# Nanobody variants against a Nocardia lamin tail-like protein

The target was a lamin tail-like protein from Nocardia, possibly a single domain of it.

Target sequence: MLAAPAQASTPGACLVIENNTRGTVRIIVENYEYKGTTRDIPASAHSFVDHADGRHLVTHDGSWKLTAPRGTWRYNAEQNWGGQCNGTWAYTVG

Starting nanobody (numbered sequentially along the chain): DVQLVESGGGLVQPGGSLRLSCAASGRTFSDYSFGWFRQAPGKAREFVVAIDDDGYTADAVSLEGRFTISRDNAKNTVYLQINSLRPEDTAVYYCASTLDKLELYPPGESRFDYWGQGTLVTVSS

All structures and outcomes below were predicted by computation and assessed at the modelled interface; none was measured.

## 1. Ala58Val and Glu103Phe

For the Ala58Val/Glu103Phe variant, binding to the target was predicted to be far worse than for the starting design. Ala58 in CDR2 had rested against target Trp73, and Glu103 in CDR3 had formed a salt bridge with target Arg70. The variant could not be placed reliably, so crowding by valine and loss of the charge pair remained only possible causes.

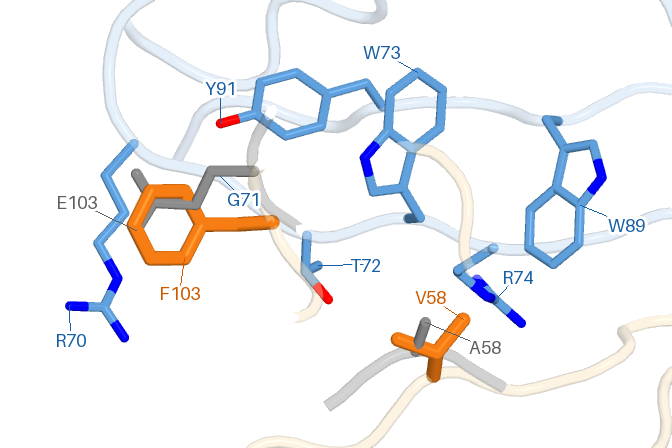
Glu103Phe and Ala58Val near target Arg70 and Trp73, with old side chains gray, new ones orange and target residues blue. These views use one predicted model apiece and draw its polar contacts as dashes; some don't hold up in repeat predictions, and the text doesn't count them.

## 2. Leu102Ser and Pro106Phe

Leu102Ser and Pro106Phe on the binder sent predicted binding far below the running best, still the starting design. In CDR3, the backbone of Leu102 had hydrogen-bonded to target Trp73, while Pro106 had nestled among target Trp64, Trp73 and Trp89. No dependable binding mode emerged. Phenylalanine may have been too large for proline's space.

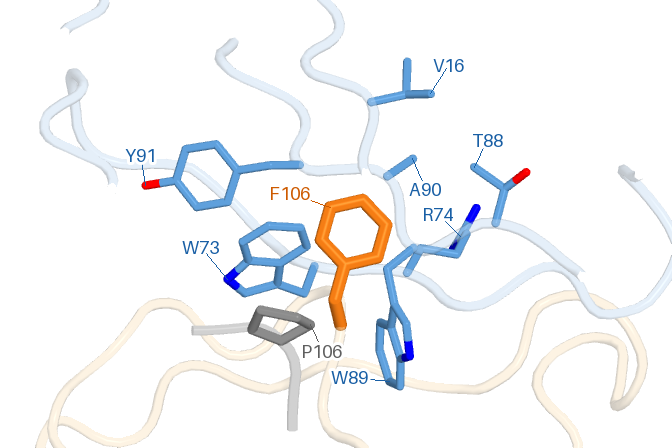
Pro106Phe near target Trp73 and Trp89, with the variant laid onto the earlier design's pose.

## 3. Ala58Arg and Gly108Arg

The Ala58Arg/Gly108Arg variant's predicted affinity sank far below the running best. Ala58 had contacted target Trp73, and Gly108 in CDR3 had only grazed target Trp89. The modelled complex was too uncertain to show new contacts, though long, charged side chains plausibly fitted poorly at these sites.

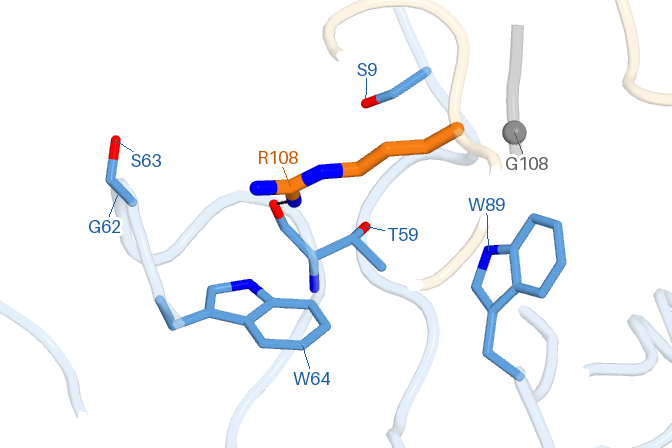
Gly108Arg beside target Thr59, Trp64 and Trp89.

## 4. Pro106Leu and Pro107Thr

For the Pro106Leu/Pro107Thr variant, the interface was predicted to be far weaker. Both CDR3 prolines had lain against target Trp73 and Trp89, with Pro106 also reaching Trp64. Without them, the binder's position was unresolved. Proline rings pack well on aromatic faces and stiffen a loop, and both properties may have mattered.

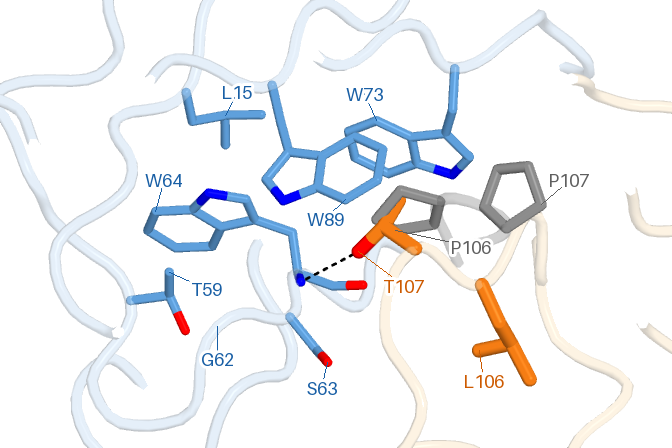
Pro107Thr and Pro106Leu near target Trp64, Trp73 and Trp89.

## 5. Leu102Asn and Gly108Pro

Leu102Asn and Gly108Pro on the binder lowered predicted binding relative to the running best. Asn102 touched target Lys65 and no longer made the backbone hydrogen bond to target Trp73, while Pro108 met target Thr59. Binder Leu104 gained contact with target Leu66, Thr67 and Ala68, but binder Pro107 left Trp73. CDR3 appeared to have traded part of its hold on that tryptophan for less useful contacts.

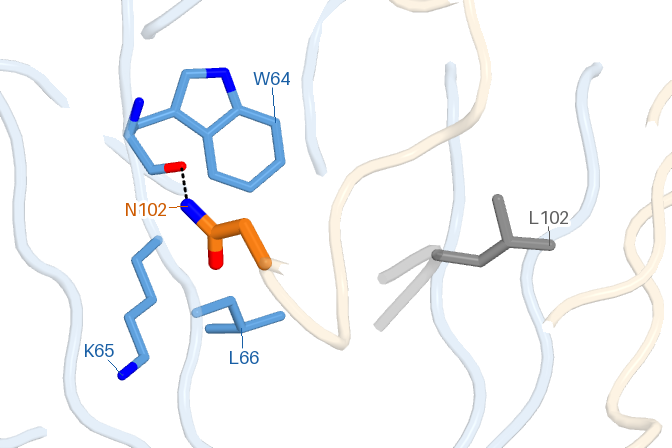
Leu102Asn near target Trp64, Lys65 and Leu66, with the old binder laid onto the new pose.

## 6. Asp59Arg and Pro106Asp

The Asp59Arg/Pro106Asp variant's computed affinity fell far below the running best. Asp59 in CDR2 had made a salt bridge with target Arg74 and a backbone hydrogen bond with target Tyr75. No trustworthy complex was obtained. Either edit could have been responsible: one brought a positive charge toward Arg74, and the other put a carboxylate where proline had sat among the target's tryptophans.

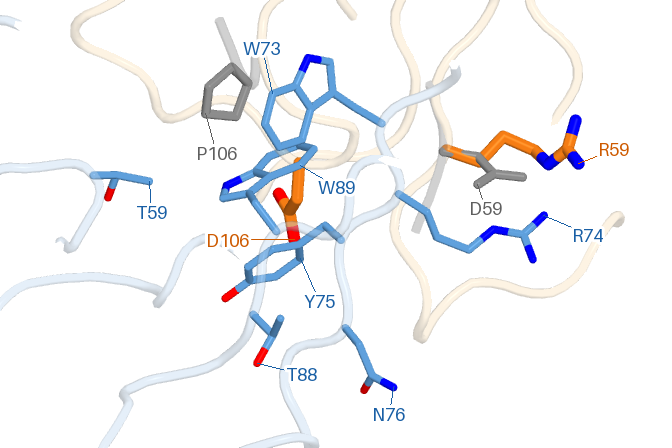
Pro106Asp and Asp59Arg near target Trp73, Arg74 and Trp89, with the variant laid onto the earlier design's pose.

## 7. Glu103Arg and Leu104Ser

For the Glu103Arg/Leu104Ser variant, binding was predicted to be better, and it became the running best. In CDR3, Leu104 had only brushed the target. Ser104 lay against target Lys65 and hydrogen-bonded to the backbone of target Leu66 through both its own backbone and its hydroxyl. Binder Asp59 gained a backbone hydrogen bond with target Trp73, and binder Tyr105 met target Trp64.

Arg103 gave up the salt bridge and sat against the like-charged target Arg70. Serine's pairing with the target strand therefore seemed the likelier source of the gain, although the edits were not tested separately.

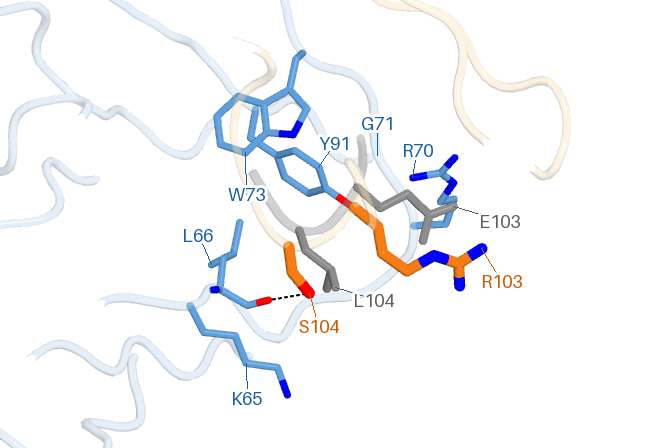
Glu103Arg and Leu104Ser beside target Lys65, Leu66 and Arg70.

## 8. Asp59Phe and Pro107Ile

Asp59Phe and Pro107Ile on the binder left predicted binding far below the running best. Asp59 had paired with the backbone of target Trp73 and Tyr75 and with the charge of target Arg74, while Pro107 had contacted target Trp73 and Trp89. The variant's placement was unreliable. Phenylalanine could not supply the salt bridge, and isoleucine lacked proline's constraining ring.

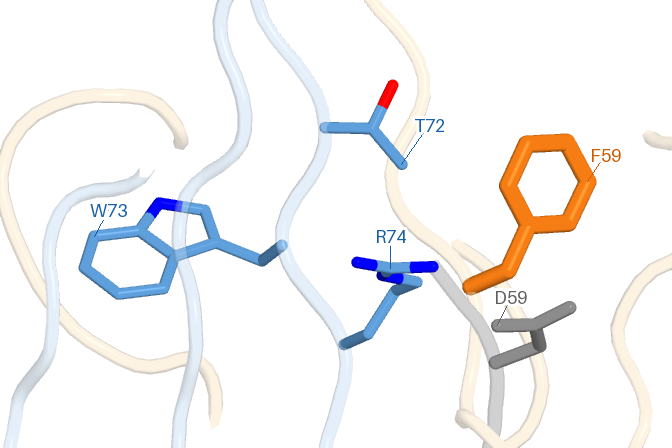
Asp59Phe beside target Thr72, Trp73 and Arg74.

## 9. Ala58Ile and Pro107Tyr

The Ala58Ile/Pro107Tyr variant's predicted affinity dropped far below the running best. Both original residues had touched target Trp73, and Pro107 had also touched target Trp89. The model did not settle on a convincing arrangement. Both replacements were bulkier, suggesting limited room around Trp73 at one or both positions.

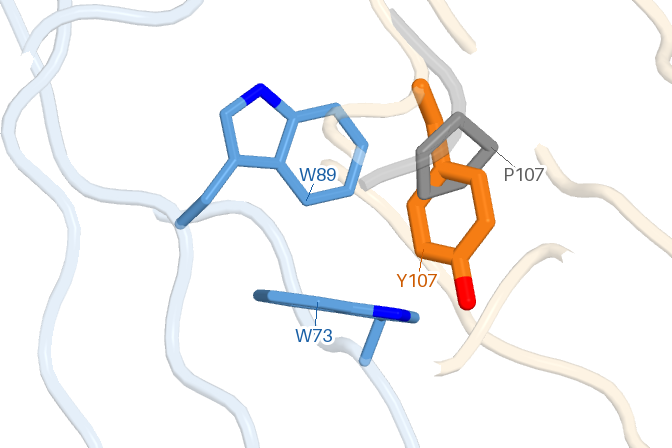
Pro107Tyr near target Trp73 and Trp89, with the variant laid onto the earlier design's pose.

## 10. Asp54Ile and Pro107Ile

For the Asp54Ile/Pro107Ile variant, modelled binding was far worse. In the running best, Asp54 in CDR2 had formed a salt bridge with target Arg70, which isoleucine could not retain. The complex was again poorly defined. Pro107Ile was shared with variant 8, casting suspicion on the loss of proline against the target's tryptophans without proving it responsible.

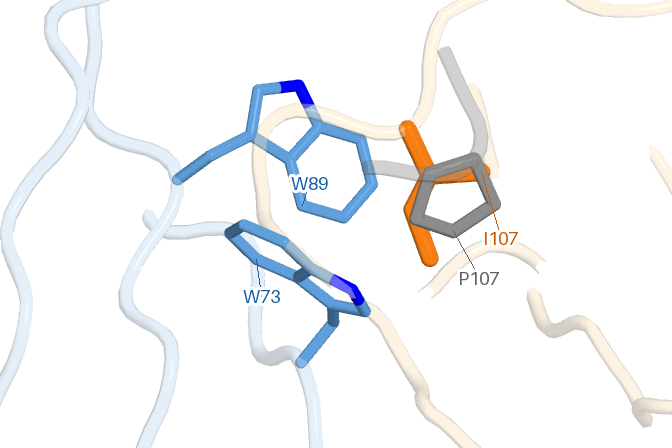
Pro107Ile near target Trp73 and Trp89, with the variant laid onto the earlier design's pose.

## 11. Tyr56Asp and Gly108Phe

Tyr56Asp and Gly108Phe on the binder raised predicted binding above the running best, and both edits were carried forward. Tyr56 in CDR2 had leaned on target Arg70 and Thr72. Asp56 instead formed a salt bridge with Arg70, while binder Asp54 lost its own. Phe108 reached target Thr59, Trp64 and Trp89, where glycine had offered almost nothing. Since the salt bridge had essentially changed hands, the added aromatic packing was a plausible, though unisolated, explanation.

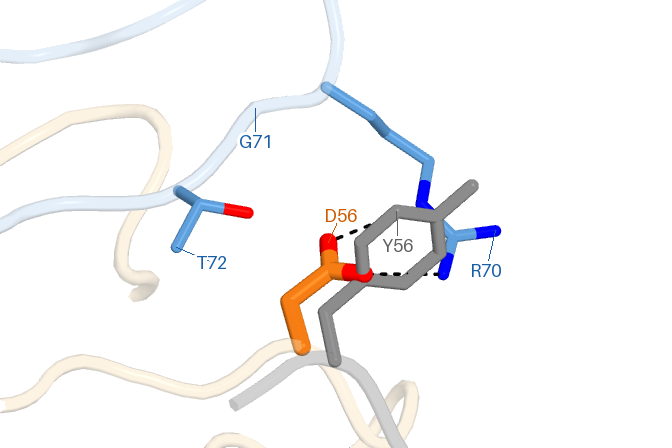
Tyr56Asp beside target Arg70, Gly71 and Thr72.

## 12. Leu102Val and Tyr105Asn

The Leu102Val/Tyr105Asn variant's expected affinity fell below the running best. Val102 kept the backbone hydrogen bond to target Trp73 but no longer packed against it. Asn105, also in CDR3, preserved tyrosine's packing and hydrogen bond with target Trp64, but lost the contact with target Lys65 and the hydrogen bond to Trp73.

Binder Ser104 also lost Lys65 and its hydroxyl bond to target Leu66. New contacts from binder Arg103 to target Trp73 and Tyr91 apparently did not compensate for a looser fit of the smaller side chains.

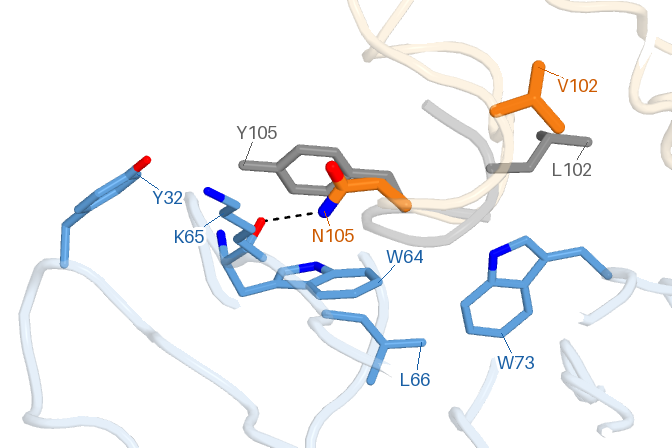
Tyr105Asn and Leu102Val near target Trp64, Lys65 and Trp73.

## 13. Arg103Val and Phe108Val

For the Arg103Val/Phe108Val variant, the interface was predicted to be weaker. Val103 touched target Tyr91 instead of Arg70, removing the like-charge encounter. Val108 still met target Thr59 and Trp89 but fell short of Trp64. Relieving the repulsion was thus insufficient in this pairing, consistent with a benefit from phenylalanine's longer reach.

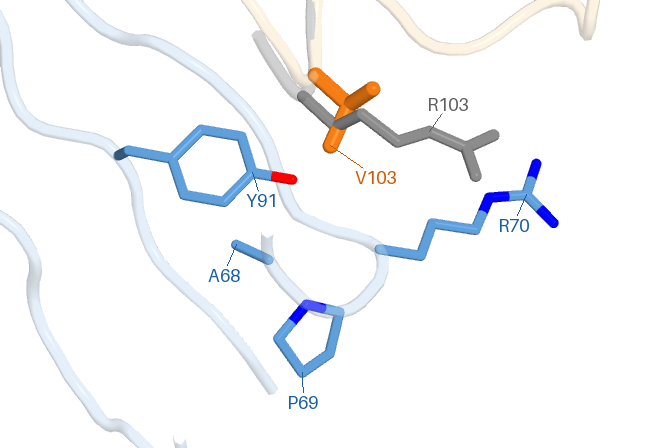
Arg103Val near target Ala68, Arg70 and Tyr91.

## 14. Thr57Ile and Tyr105Pro

Thr57Ile and Tyr105Pro on the binder brought predicted binding far below the running best. Position 57 in CDR2 remained marginal to target Thr72 and Trp73. Pro105 still contacted target Trp64 but lost tyrosine's hydrogen bonds to Trp64 and Trp73, along with its packing against target Lys65.

Binder Ser104 lost Lys65 and its backbone pairing with target Leu66, though it now packed against Leu66. Binder Arg103 left target Arg70 and hydrogen-bonded to Trp73. Proline, lacking both a hydroxyl and an amide hydrogen, probably disturbed this stretch of CDR3.

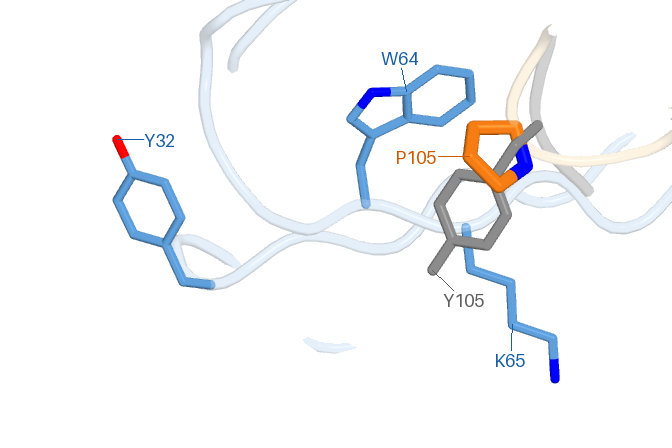
Tyr105Pro near target Tyr32, Trp64 and Lys65.

## 15. Asp56Glu and Leu102Phe

The Asp56Glu/Leu102Phe variant's predicted affinity rose above the running best, and both edits were retained. The longer Glu56 kept the salt bridge with target Arg70 and added packing against Arg70 and Thr72. Phe102 made the same kinds of contact with target Trp73 as leucine had, so its contribution was unclear.

Binder Arg103 moved away from Arg70 and formed a backbone hydrogen bond with target Ala68, while framework Phe47 gained contact with target Tyr75. Closer packing and reduced repulsion may both have helped.

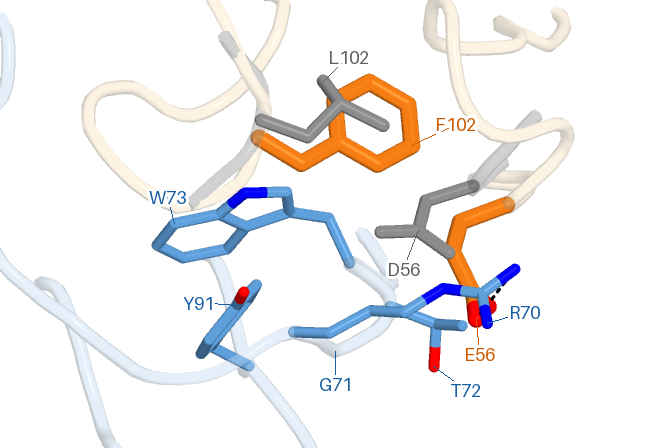
Leu102Phe and Asp56Glu near target Arg70, Thr72 and Trp73.

## 16. Ser104Gly and Glu109Ser

For the Ser104Gly/Glu109Ser variant, binding was computed to be far worse. Gly104 lost serine's hydrogen bonds with target Leu66 and its contact with target Lys65. Ser109 in CDR3 made no consistent contact, whereas glutamate had touched target Pro5. The binder shifted, separating its Glu56, Phe102 and Arg103 from packing or backbone contacts with target Thr72, Trp73 and Ala68, respectively. This suggested that Ser104 had anchored the loop, although Glu109Ser may also have contributed.

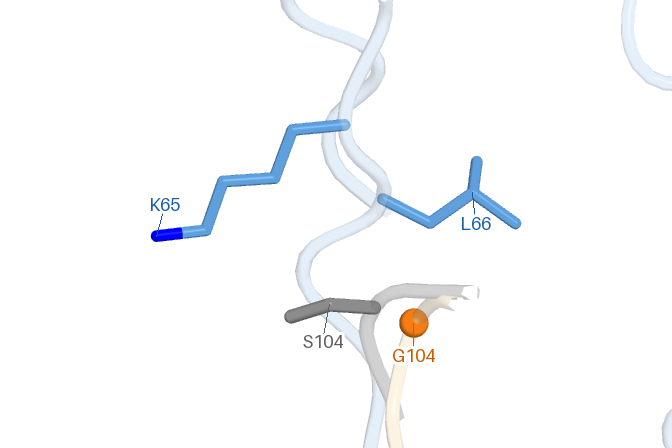
Ser104Gly beside target Lys65 and Leu66.

## 17. Thr57Ser and Pro106Leu

Thr57Ser and Pro106Leu on the binder put predicted binding far below the running best, and no credible binding mode was found. Thr57 had scarcely engaged the target, whereas Pro106 had been surrounded by target Leu15, Trp64, Trp73 and Trp89. Loss of the proline was the likelier cause, in keeping with variants 2, 4 and 6.

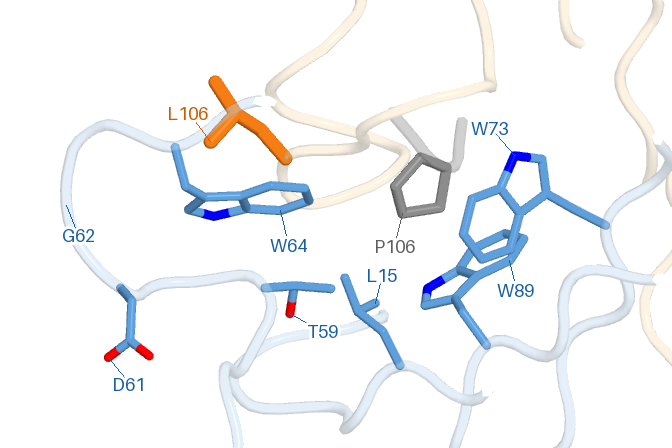
Pro106Leu among target Leu15, Trp64, Trp73 and Trp89, with the variant laid onto the earlier design's pose.

## Final design and the target's preferences

Variant 15 was the best overall, with a confidently modelled interface and far better predicted binding than the start. It carried Tyr56Glu, Leu102Phe, Glu103Arg, Leu104Ser and Gly108Phe.

Final sequence: DVQLVESGGGLVQPGGSLRLSCAASGRTFSDYSFGWFRQAPGKAREFVVAIDDDGETADAVSLEGRFTISRDNAKNTVYLQINSLRPEDTAVYYCASTLDKFRSYPPFESRFDYWGQGTLVTVSS

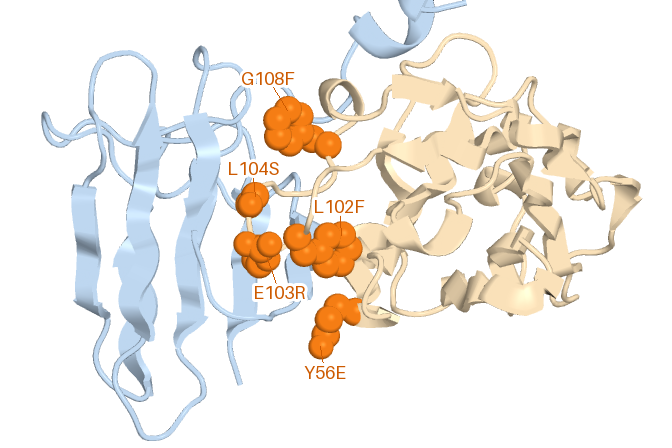
The whole final complex, with the target pale blue, the binder pale orange and side chains that differ from the start as orange spheres.

Because every variant combined two edits, preferences at single positions remained inferences. The predictions favored covering target Trp64, Trp73 and Trp89 with binder Pro106 and Pro107, flanked by a large aromatic residue at 108 and leucine or phenylalanine at 102.

They also favored hydrogen bonding along the target's strands. Binder Ser104 and Tyr105 supplied hydroxyls to the backbone of target Leu66 and Trp64, while binder Asp59 and framework Val61 paired with the strand containing Trp73 and Tyr75. Acidic side chains at binder positions 56 and 59 complemented target Arg70 and Arg74. The starting salt bridge from position 103 was dispensable, and arginine there ultimately bonded through its backbone.

The predictions argued against replacing either proline, enlarging Ala58 or removing the charge of Asp59, since every such variant lost a reliable binding mode. They also disfavored glycine at 104, asparagine or proline at 105, and smaller or polar replacements at 102.